# Shaping an antibody against a HEAT repeat surface

The binder, an antibody Fv, covers a mostly helical surface of a HEAT repeat-containing protein from Actinomadura. This surface mixes many acidic side chains with arginines, histidines and exposed nonpolar groups.

Target sequence: MNDAASIGRLTGRLTGGEPEVRELAAASLGDLLIGACRAGLETSSIVLPLVNALTREADPVVQEEIAHSLGHLVEYGTVPDAIVQPLRECMPRLCREAADHITDVLETAPWEI

Starting design: VH: QVQLQESGPGLVKPSETLSLTCTVSGFSIFGYQWHWVRQAPGKGLEWLGVISQDDRIYYNTPFTSRLTISVDTSKNQFSLKLSSVTAADTAVYYCARGLAWTIDHWGQGTLVTVSS VL: EIVLTQSPDFQSVTPKEKVTITCRASQSVSNRLHWYQQKPDQSPKLLIKHASDLESGIPSRFSGSGSGTDFTLTINSLEAEDAATYYCQQGNRILVTFGQGTKLEIK

Predicted complex (target, then binder):
């Protein structure tokens, strides 16, 4: 049960360093998100850093990786209400591949129904 | 240019431990995934495991009891140990660099034969 | 566990023909399907990542398509140097898996 320390380190890597480091951090947080969803654990400590990073990220490869990781909520979890509006607001600035992932996330958001 | 080079004994006796080291040059080991993949003669690629940027280690399920992957950042190296080998473990062993679960650089591979 | 099944296992082809290789995943892998080329006695080389993104230095005759469970690698005008074994690999989840391979030979 060392996920909290890993989440903290990976979150730190989401906002700094080279694009490759941010990309791997995003993918790694996505893996932890799958595990948390499958275990029925709280996901906000993973999801919120990913959303915050997505709103700031300019590199399209990193955008796509962050968005792909958030996409695990579609298959394994539930989409928190708190991320719906931030995702809508950043959507116009995303590359097409990242926007496609986020569209899937927004289409499964429970509040909109 | 990233270069990866496998090293270790080419012949290992049954029941012993196969031990390989991958030396990474031209690039720092930090911030990437480091994979081991093998290929038995005439067969396909078999993923063995990976060590990721925060020292999380993942092993392919059949190998979880026999496989150890480790990293030595001071030498820019990572290593594989496979215990209790049999003839079925004869293969070319590749070390490789990954990013976000895409393997983008491969070593030359080294043949390890398990024979009496 | 995600199983990748390639088709065909083997194909003998004439230069300049179009070649299509498929990879089917046992469950969705999103766009996280990658293609590798392995020439005889060589290491694998990444050709395409994320289903359709051609790696730098790879000739444009190679292309990839698909998402979810069904993926295709296409070589539009085969050259003799393309004789190799081709592997798909999923990277959507922990525990990387490879397809069984497709061997192309040149007539």
């Amino acid at each position: 049960m060392n996920d909290a320390a890993s989440i903290g380190r990976l979150t730190g890597r989401l906002t700094g360093g080279e694009p490759e480091v941010r990309e791997l951090a995003a993918a790694s947080l996505g893996d932890l998100l799958i595990g948390a969803c499958r275990a029925g654990l709280e996901t906000s400590s993973i999801v919120l850093p990913l959303v915050n990073a997505l709103t700031r990220e300019a590199d399209p490869v990193v955008q796509e990786e962050i968005a792909h990781s958030l996409g695990h909520l579609v298959e394994y979890g539930t989409v928190p209400d708190a991320i719906v509006q931030p995702l809508r607001e950043c959507m116009p600035r995303l590359c097409r591949e990242a926007a496609d992932h986020i569209t899937d996330v927004l289409e499964t958001a429970p509040w909109e129904i | 240019q990233v270069q990866l080079q496998e090293s270790g004994p080419g012949l290992v006796k049954p029941s012993e431990t196969l031990s390989l080291t991958c030396t990474v040059s031209g690039f720092s080991i930090f911030g990437y995934q480091w994979h081991w993949v093998r290929q038995a003669p005439g067969k396909g690629l078999e993923w063995l495991g990976v060590i990721s940027q925060d020292d999380r280690i993942y092993y392919n399920t059949p190998f979880t009891s026999r496989l150890t992957i480790s990293v030595d950042t001071s030498k820019n190296q990572f290593s594989l140990k496979l215990s209790s080998v049999t003839a079925a473990d004869t293969a070319v062993y590749y070390c490789a660099r990954g990013l976000a679960w895409t393997i983008d650089h491969w070593g030359q591979g080294t043949l390890v034969t398990v024979s009496s | 566990e995600i199983v990748l099944t390639q088709s065909p296992d083997f194909q003998s082809v004439t230069p300049k023909e179009k070649v299509t290789i498929t990879c089917r995943a046992s469950q969705s892998v999103s766009n996280r399907l990658h293609w590798y080329q392995q020439k005889p006695d060589q290491s694998p080389k990444l050709l395409i990542k994320h289903a359709s993104d051609l790696e730098s230095g790879i000739p444009s005759r190679f292309s990839g398509s698909g998402s979810g469970t069904d993926f295709t690698l296409t070589i539009n005008s085969l050259e003799a140097e393309d004789a190799a074994t081709y592997y798909c690999q999923q990277g959507n989840r922990i525990l990387v898996t490879f397809g069984q391979g497709t061997k192309l030979e040149i007539k």

All structures and effects on binding described here are computed, not measured. Residues are numbered sequentially along each chain, without an antibody numbering scheme.

## CDR-L1 and the surrounding loops

Round 1 changes R to S at light-chain position 32, and predicted binding is greatly reduced. In the starting design, this CDR-L1 arginine forms salt bridges with target E64 and E65 and rests against target H68. Serine is short and neutral, so it probably cannot replace either the reach or the charge. The variant has no reliable modelled placement on the target.

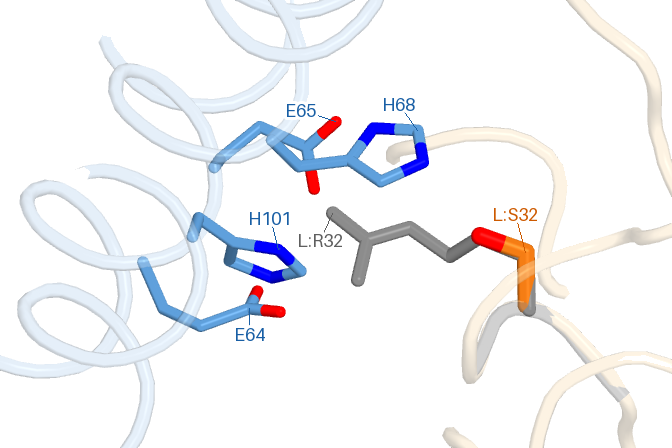
R to S at light-chain position 32 is overlaid on the earlier pose near target E64, E65, H68 and H101, with the old side chain gray, the new one orange and target residues blue. Each close-up shows one of several predicted models, with close polar atoms joined by dashes; the text follows the consensus of the predictions, so the two can differ.

Round 2 combines Q to W at heavy-chain position 33, R to L at light-chain position 32 and R to H at light-chain position 93. The result is a large predicted loss. Besides the salt bridges of light-chain R32, the changes put at risk the contact of heavy-chain Q33 with target L24, and the bonds from light-chain R93 to target E75 and Y76. The new contacts are uncertain, and no single change can be blamed.

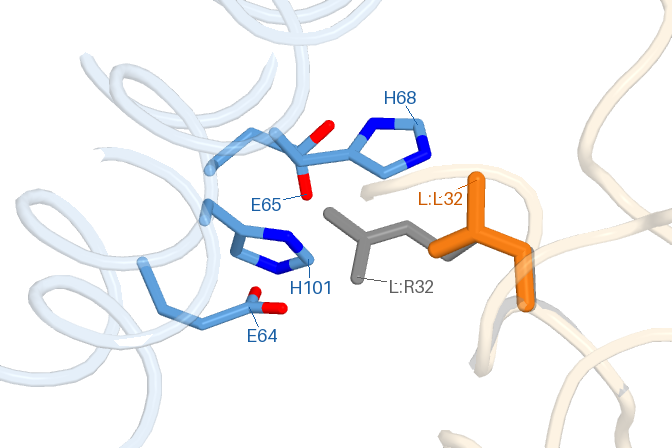
R to L at light-chain position 32 is overlaid on the earlier pose beside target E64, E65, H68 and H101.

Round 3 changes A to H at heavy-chain position 100, and the modelled interaction gets much weaker. This CDR-H3 alanine lies against target E23. An imidazole ring may not fit where a methyl group does, though the variant's placement is too uncertain to show a clash.

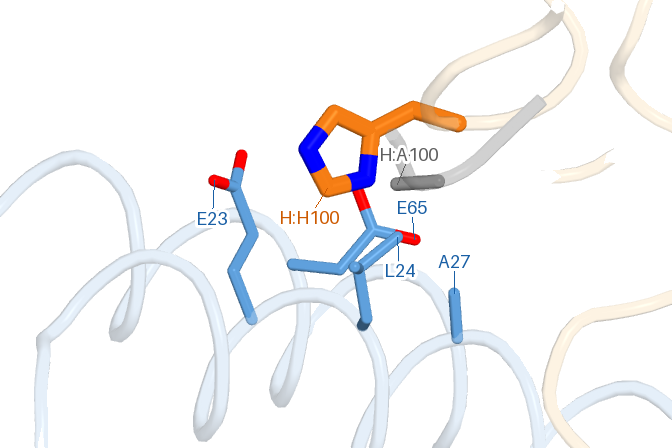
A to H at heavy-chain position 100 is shown with target E23, L24, A27 and E65.

In round 4, N to Q at light-chain position 31 sharply reduces predicted binding. The asparagine, in CDR-L1, hydrogen-bonds to target E64, whereas the glutamine variant yields no dependable complex. Both carry an amide, so the extra methylene plausibly pushes that group out of position.

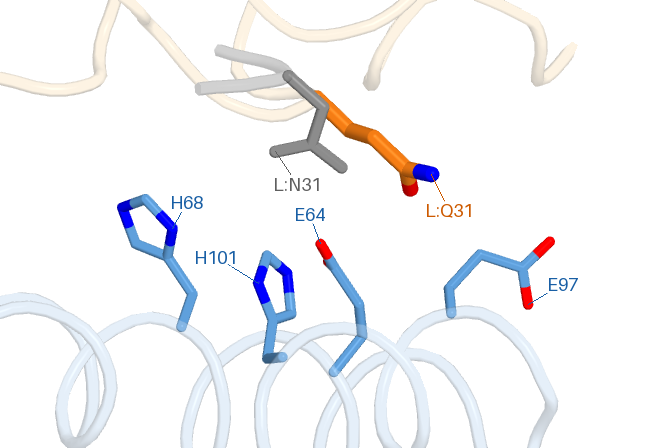
N to Q at light-chain position 31 is shown with target E64, H68, E97 and H101.

Round 5 changes R to L at light-chain position 32 alone and brings a large predicted loss. Again the binding arrangement is unresolved. Neither a small polar residue nor a larger nonpolar one replaces arginine, which suggests that target E64 and E65 call for a positive partner. The starting design remains the best design so far.

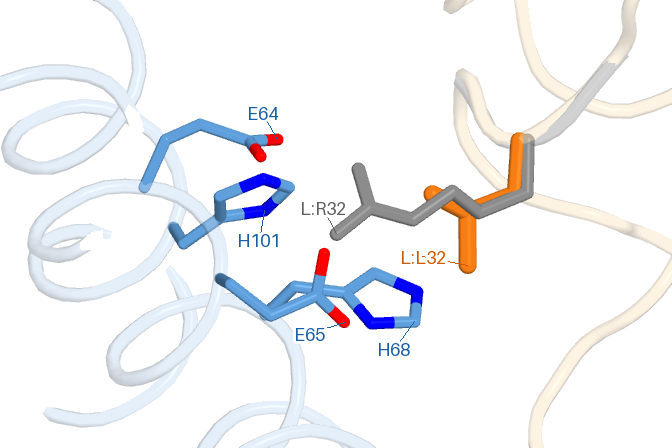
R to L at light-chain position 32 is laid onto the earlier pose among target E64, E65, H68 and H101.

## CDR-L2 and the heavy-chain edge

Round 6 changes D to K at light-chain position 53, and predicted binding is improved. The CDR-L2 aspartate has no consistent target contact, while lysine lies against target E97 and forms a salt bridge with it. Heavy-chain A100 also gains contact with target E65. Reversing the charge near a glutamate probably explains the benefit, and this change is carried forward.

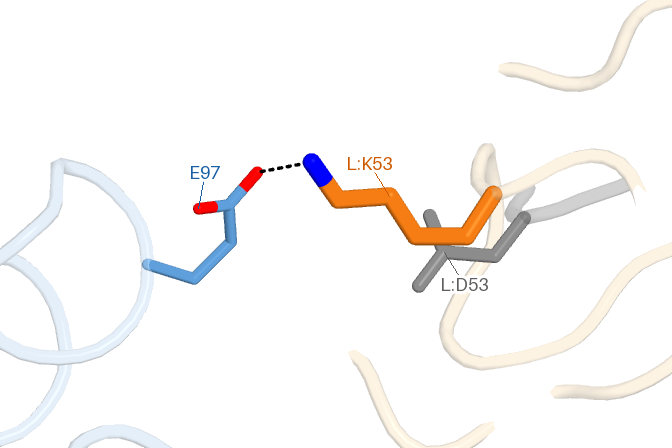
D to K at light-chain position 53 is shown with target E97.

With D to R at heavy-chain position 54, round 7 makes the modelled interaction much weaker. This CDR-H2 aspartate hydrogen-bonds to target S6, and the arginine variant cannot be placed with confidence. Target R9 and R13 lie nearby, so repulsion between positive charges is a likely cause.

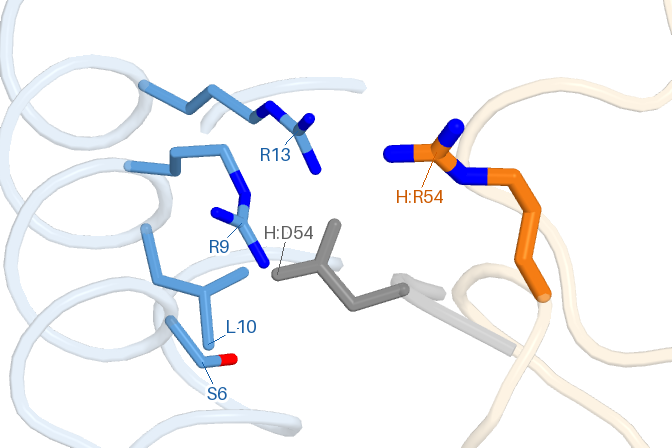
D to R at heavy-chain position 54 is overlaid on the earlier pose near target S6, R9, L10 and R13.

Round 8 changes G to R at heavy-chain position 31, for a predicted gain. The CDR-H1 glycine only grazes target L24, but arginine reaches target E18 and V21. Its long chain may supply packing while its charge suits the acidic surroundings, although no salt bridge appears. Light-chain Q27, R93 and I94 gain interactions with target Y76, I34 and D31, respectively, while heavy-chain Q53 leaves target R13. The change joins light-chain K53 in the best design so far.

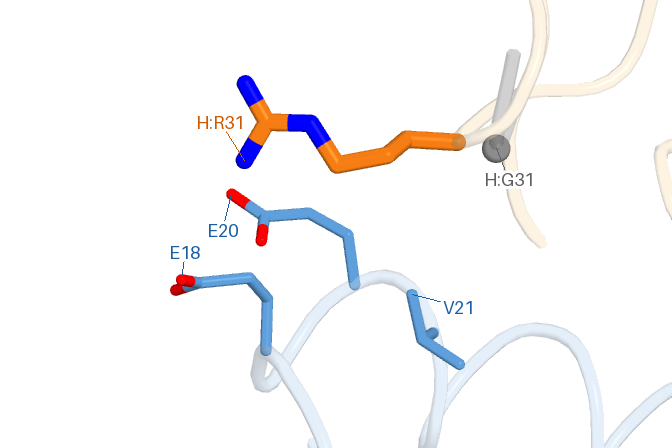
G to R at heavy-chain position 31 is shown with target E18, E20 and V21, with the old binder laid onto the new pose.

## The helix bearing target L24 and D31

In round 9, W to M at heavy-chain position 101 reduces predicted binding. The CDR-H3 tryptophan presses against target D31 and hydrogen-bonds to it. Methionine, lacking both the broad ring and its NH donor, keeps no steady contact. Contacts with target E20, V21 and E64 also disappear, suggesting that the ring helps seat the neighbouring loops.

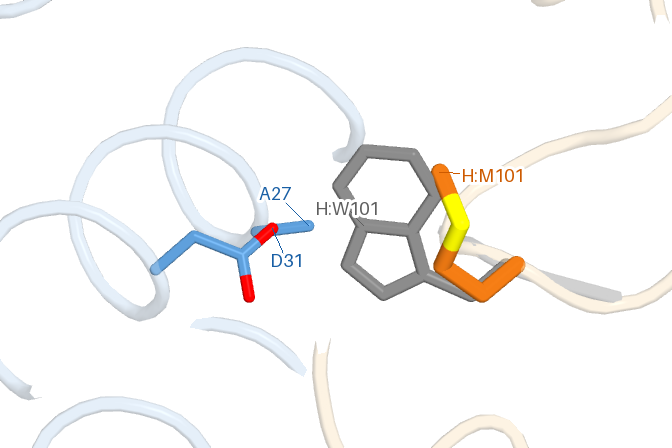
W to M at heavy-chain position 101 is shown with target A27 and D31.

Round 10 changes Q to L at heavy-chain position 33, and a large predicted loss follows. Both residues touch target L24 from CDR-H1, so that contact does not explain the result. Heavy-chain R31 and Y32 lose contact with target V21 and E20, perhaps because leucine's shape displaces the loop.

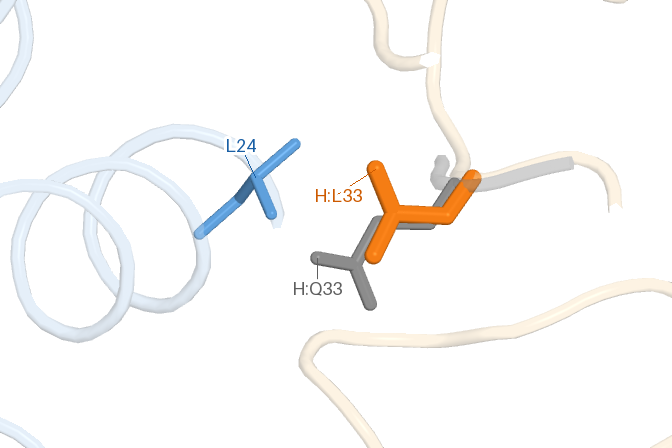
Q to L at heavy-chain position 33 is shown with target L24.

Round 11 changes L to I at heavy-chain position 99, and the modelled interaction gets weaker. Either isomer contacts target E20, E23 and L24 from CDR-H3. Hydrogen bonds from heavy-chain R56 to target S6 and from light-chain Q27 to target Y76 are lost. Branching nearer the backbone may shift the fit, but the local contacts reveal no cause.

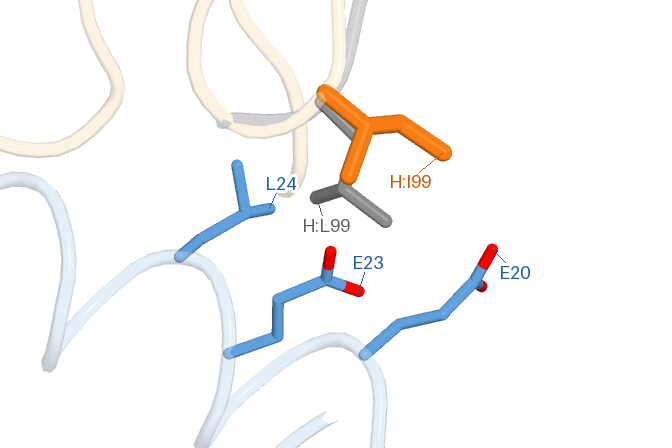
L to I at heavy-chain position 99 is shown with target E20, E23 and L24.

In round 12, I to K at light-chain position 94 greatly reduces predicted binding. The CDR-L3 isoleucine nestles against target D31 and hydrogen-bonds to it through the backbone. Lysine could in principle pair with that aspartate, yet no trustworthy complex emerges. Shape seems to matter more here than opposite charge.

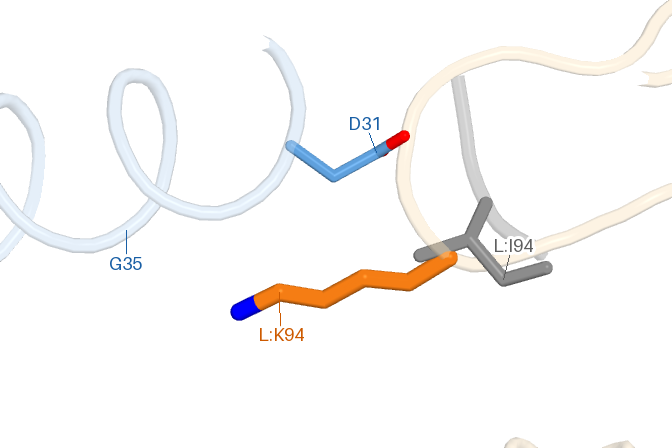
I to K at light-chain position 94 is overlaid on the earlier pose near target D31 and G35.

## CDR-H2 and the target's N-terminal region

Round 13 combines heavy-chain changes Q to R at position 53, D to R at position 54 and W to G at position 101. The predicted loss is large. The original residues contact target L24, L10 and D31, respectively, and the variant's contacts cannot be resolved. Added positive charge near the target's arginines and removal of the tryptophan ring could both contribute, but their effects are not separated here.

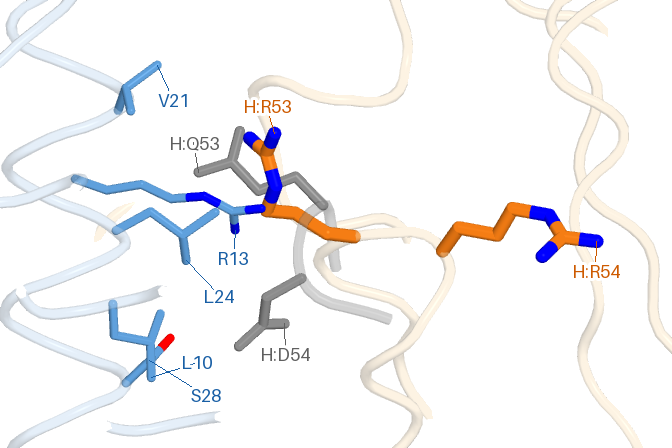
Q to R at heavy-chain position 53 and D to R at position 54 are overlaid on the earlier pose near target L10, R13, V21, L24 and S28.

Round 14 combines Q to V at heavy-chain position 33, R to Y at heavy-chain position 56 and R to N at light-chain position 93. Predicted binding is improved. Valine keeps the contact with target L24. Tyrosine gives up a salt bridge to target D3, retains a hydrogen bond to target S6 and adds one to target R9. Asparagine only brushes target D31 and I34, losing the bond to target Y76 but removing a positive charge near target R38.

Elsewhere, heavy-chain D54 gains a salt bridge with target R13 and heavy-chain W101 settles against target L24 and A27, while some contacts from other residues to target L24, E65 and H68 disappear. Less charge repulsion may explain the gain, though no change can be credited alone. All three are carried forward.

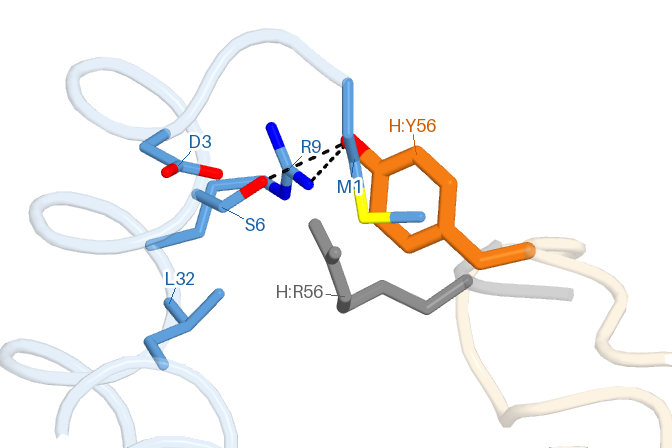
R to Y at heavy-chain position 56 is shown with target M1, D3, S6, R9 and L32.

Round 15 changes Q to F at heavy-chain position 53, leaving predicted binding essentially unchanged. Glutamine touches target L24, whereas phenylalanine leans on target R13, and heavy-chain Y56 loses its hydrogen bonds to target S6 and R9. These effects may roughly cancel, and glutamine stays.

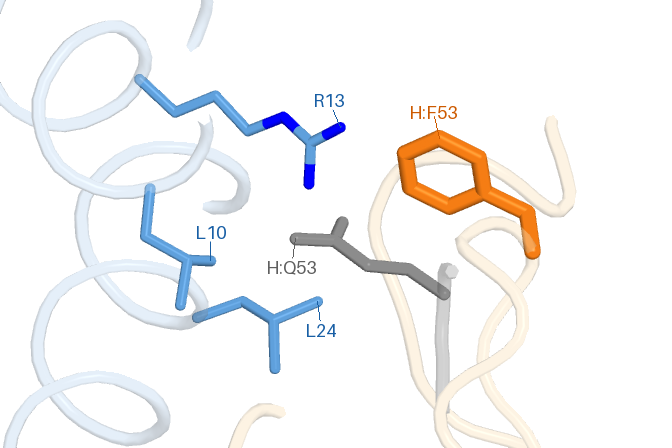
Q to F at heavy-chain position 53 is shown with target L10, R13 and L24.

## The interface as a whole

The best design overall comes from round 14, with predicted binding far stronger than at the start. It carries heavy-chain R31, V33 and Y56 with light-chain K53 and N93.

Final design: VH: QVQLQESGPGLVKPSETLSLTCTVSGFSIFRYVWHWVRQAPGKGLEWLGVISQDDYIYYNTPFTSRLTISVDTSKNQFSLKLSSVTAADTAVYYCARGLAWTIDHWGQGTLVTVSS VL: EIVLTQSPDFQSVTPKEKVTITCRASQSVSNRLHWYQQKPDQSPKLLIKHASKLESGIPSRFSGSGSGTDFTLTINSLEAEDAATYYCQQGNNILVTFGQGTKLEIK

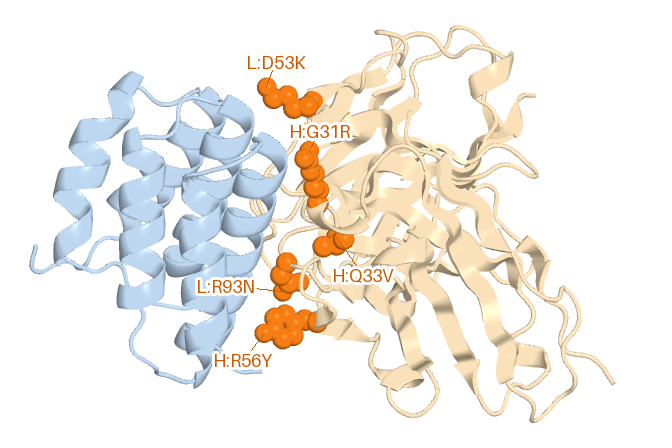
The final complex shows the target in pale blue and the binder in pale orange, with side chains that differ from the start as orange spheres.

The predictions favor charge matched to each patch of the target. Around target E64, E65 and E97, they prefer long, positive light-chain R32 and K53, alongside the short amide of light-chain N31. Near target R9 and R13, they prefer acidic heavy-chain D54, with neutral, hydrogen-bonding heavy-chain Y56 supported only as part of a combination. Arginine is also favored over glycine at heavy-chain position 31, although it is not among the final model's steady contacts.

Along the helix from target E20 to D31, the predictions favor close fit: leucine at heavy-chain position 99, a small residue at 100, the tryptophan ring at 101, and isoleucine at light-chain position 94. Heavy-chain position 33 accommodates glutamine, or valine in combination, but disfavors leucine. The changes to avoid are neutralizing light-chain R32, making heavy-chain position 54 positive, and altering the length or branching of closely fitted side chains on the assumption that similar chemistry is enough.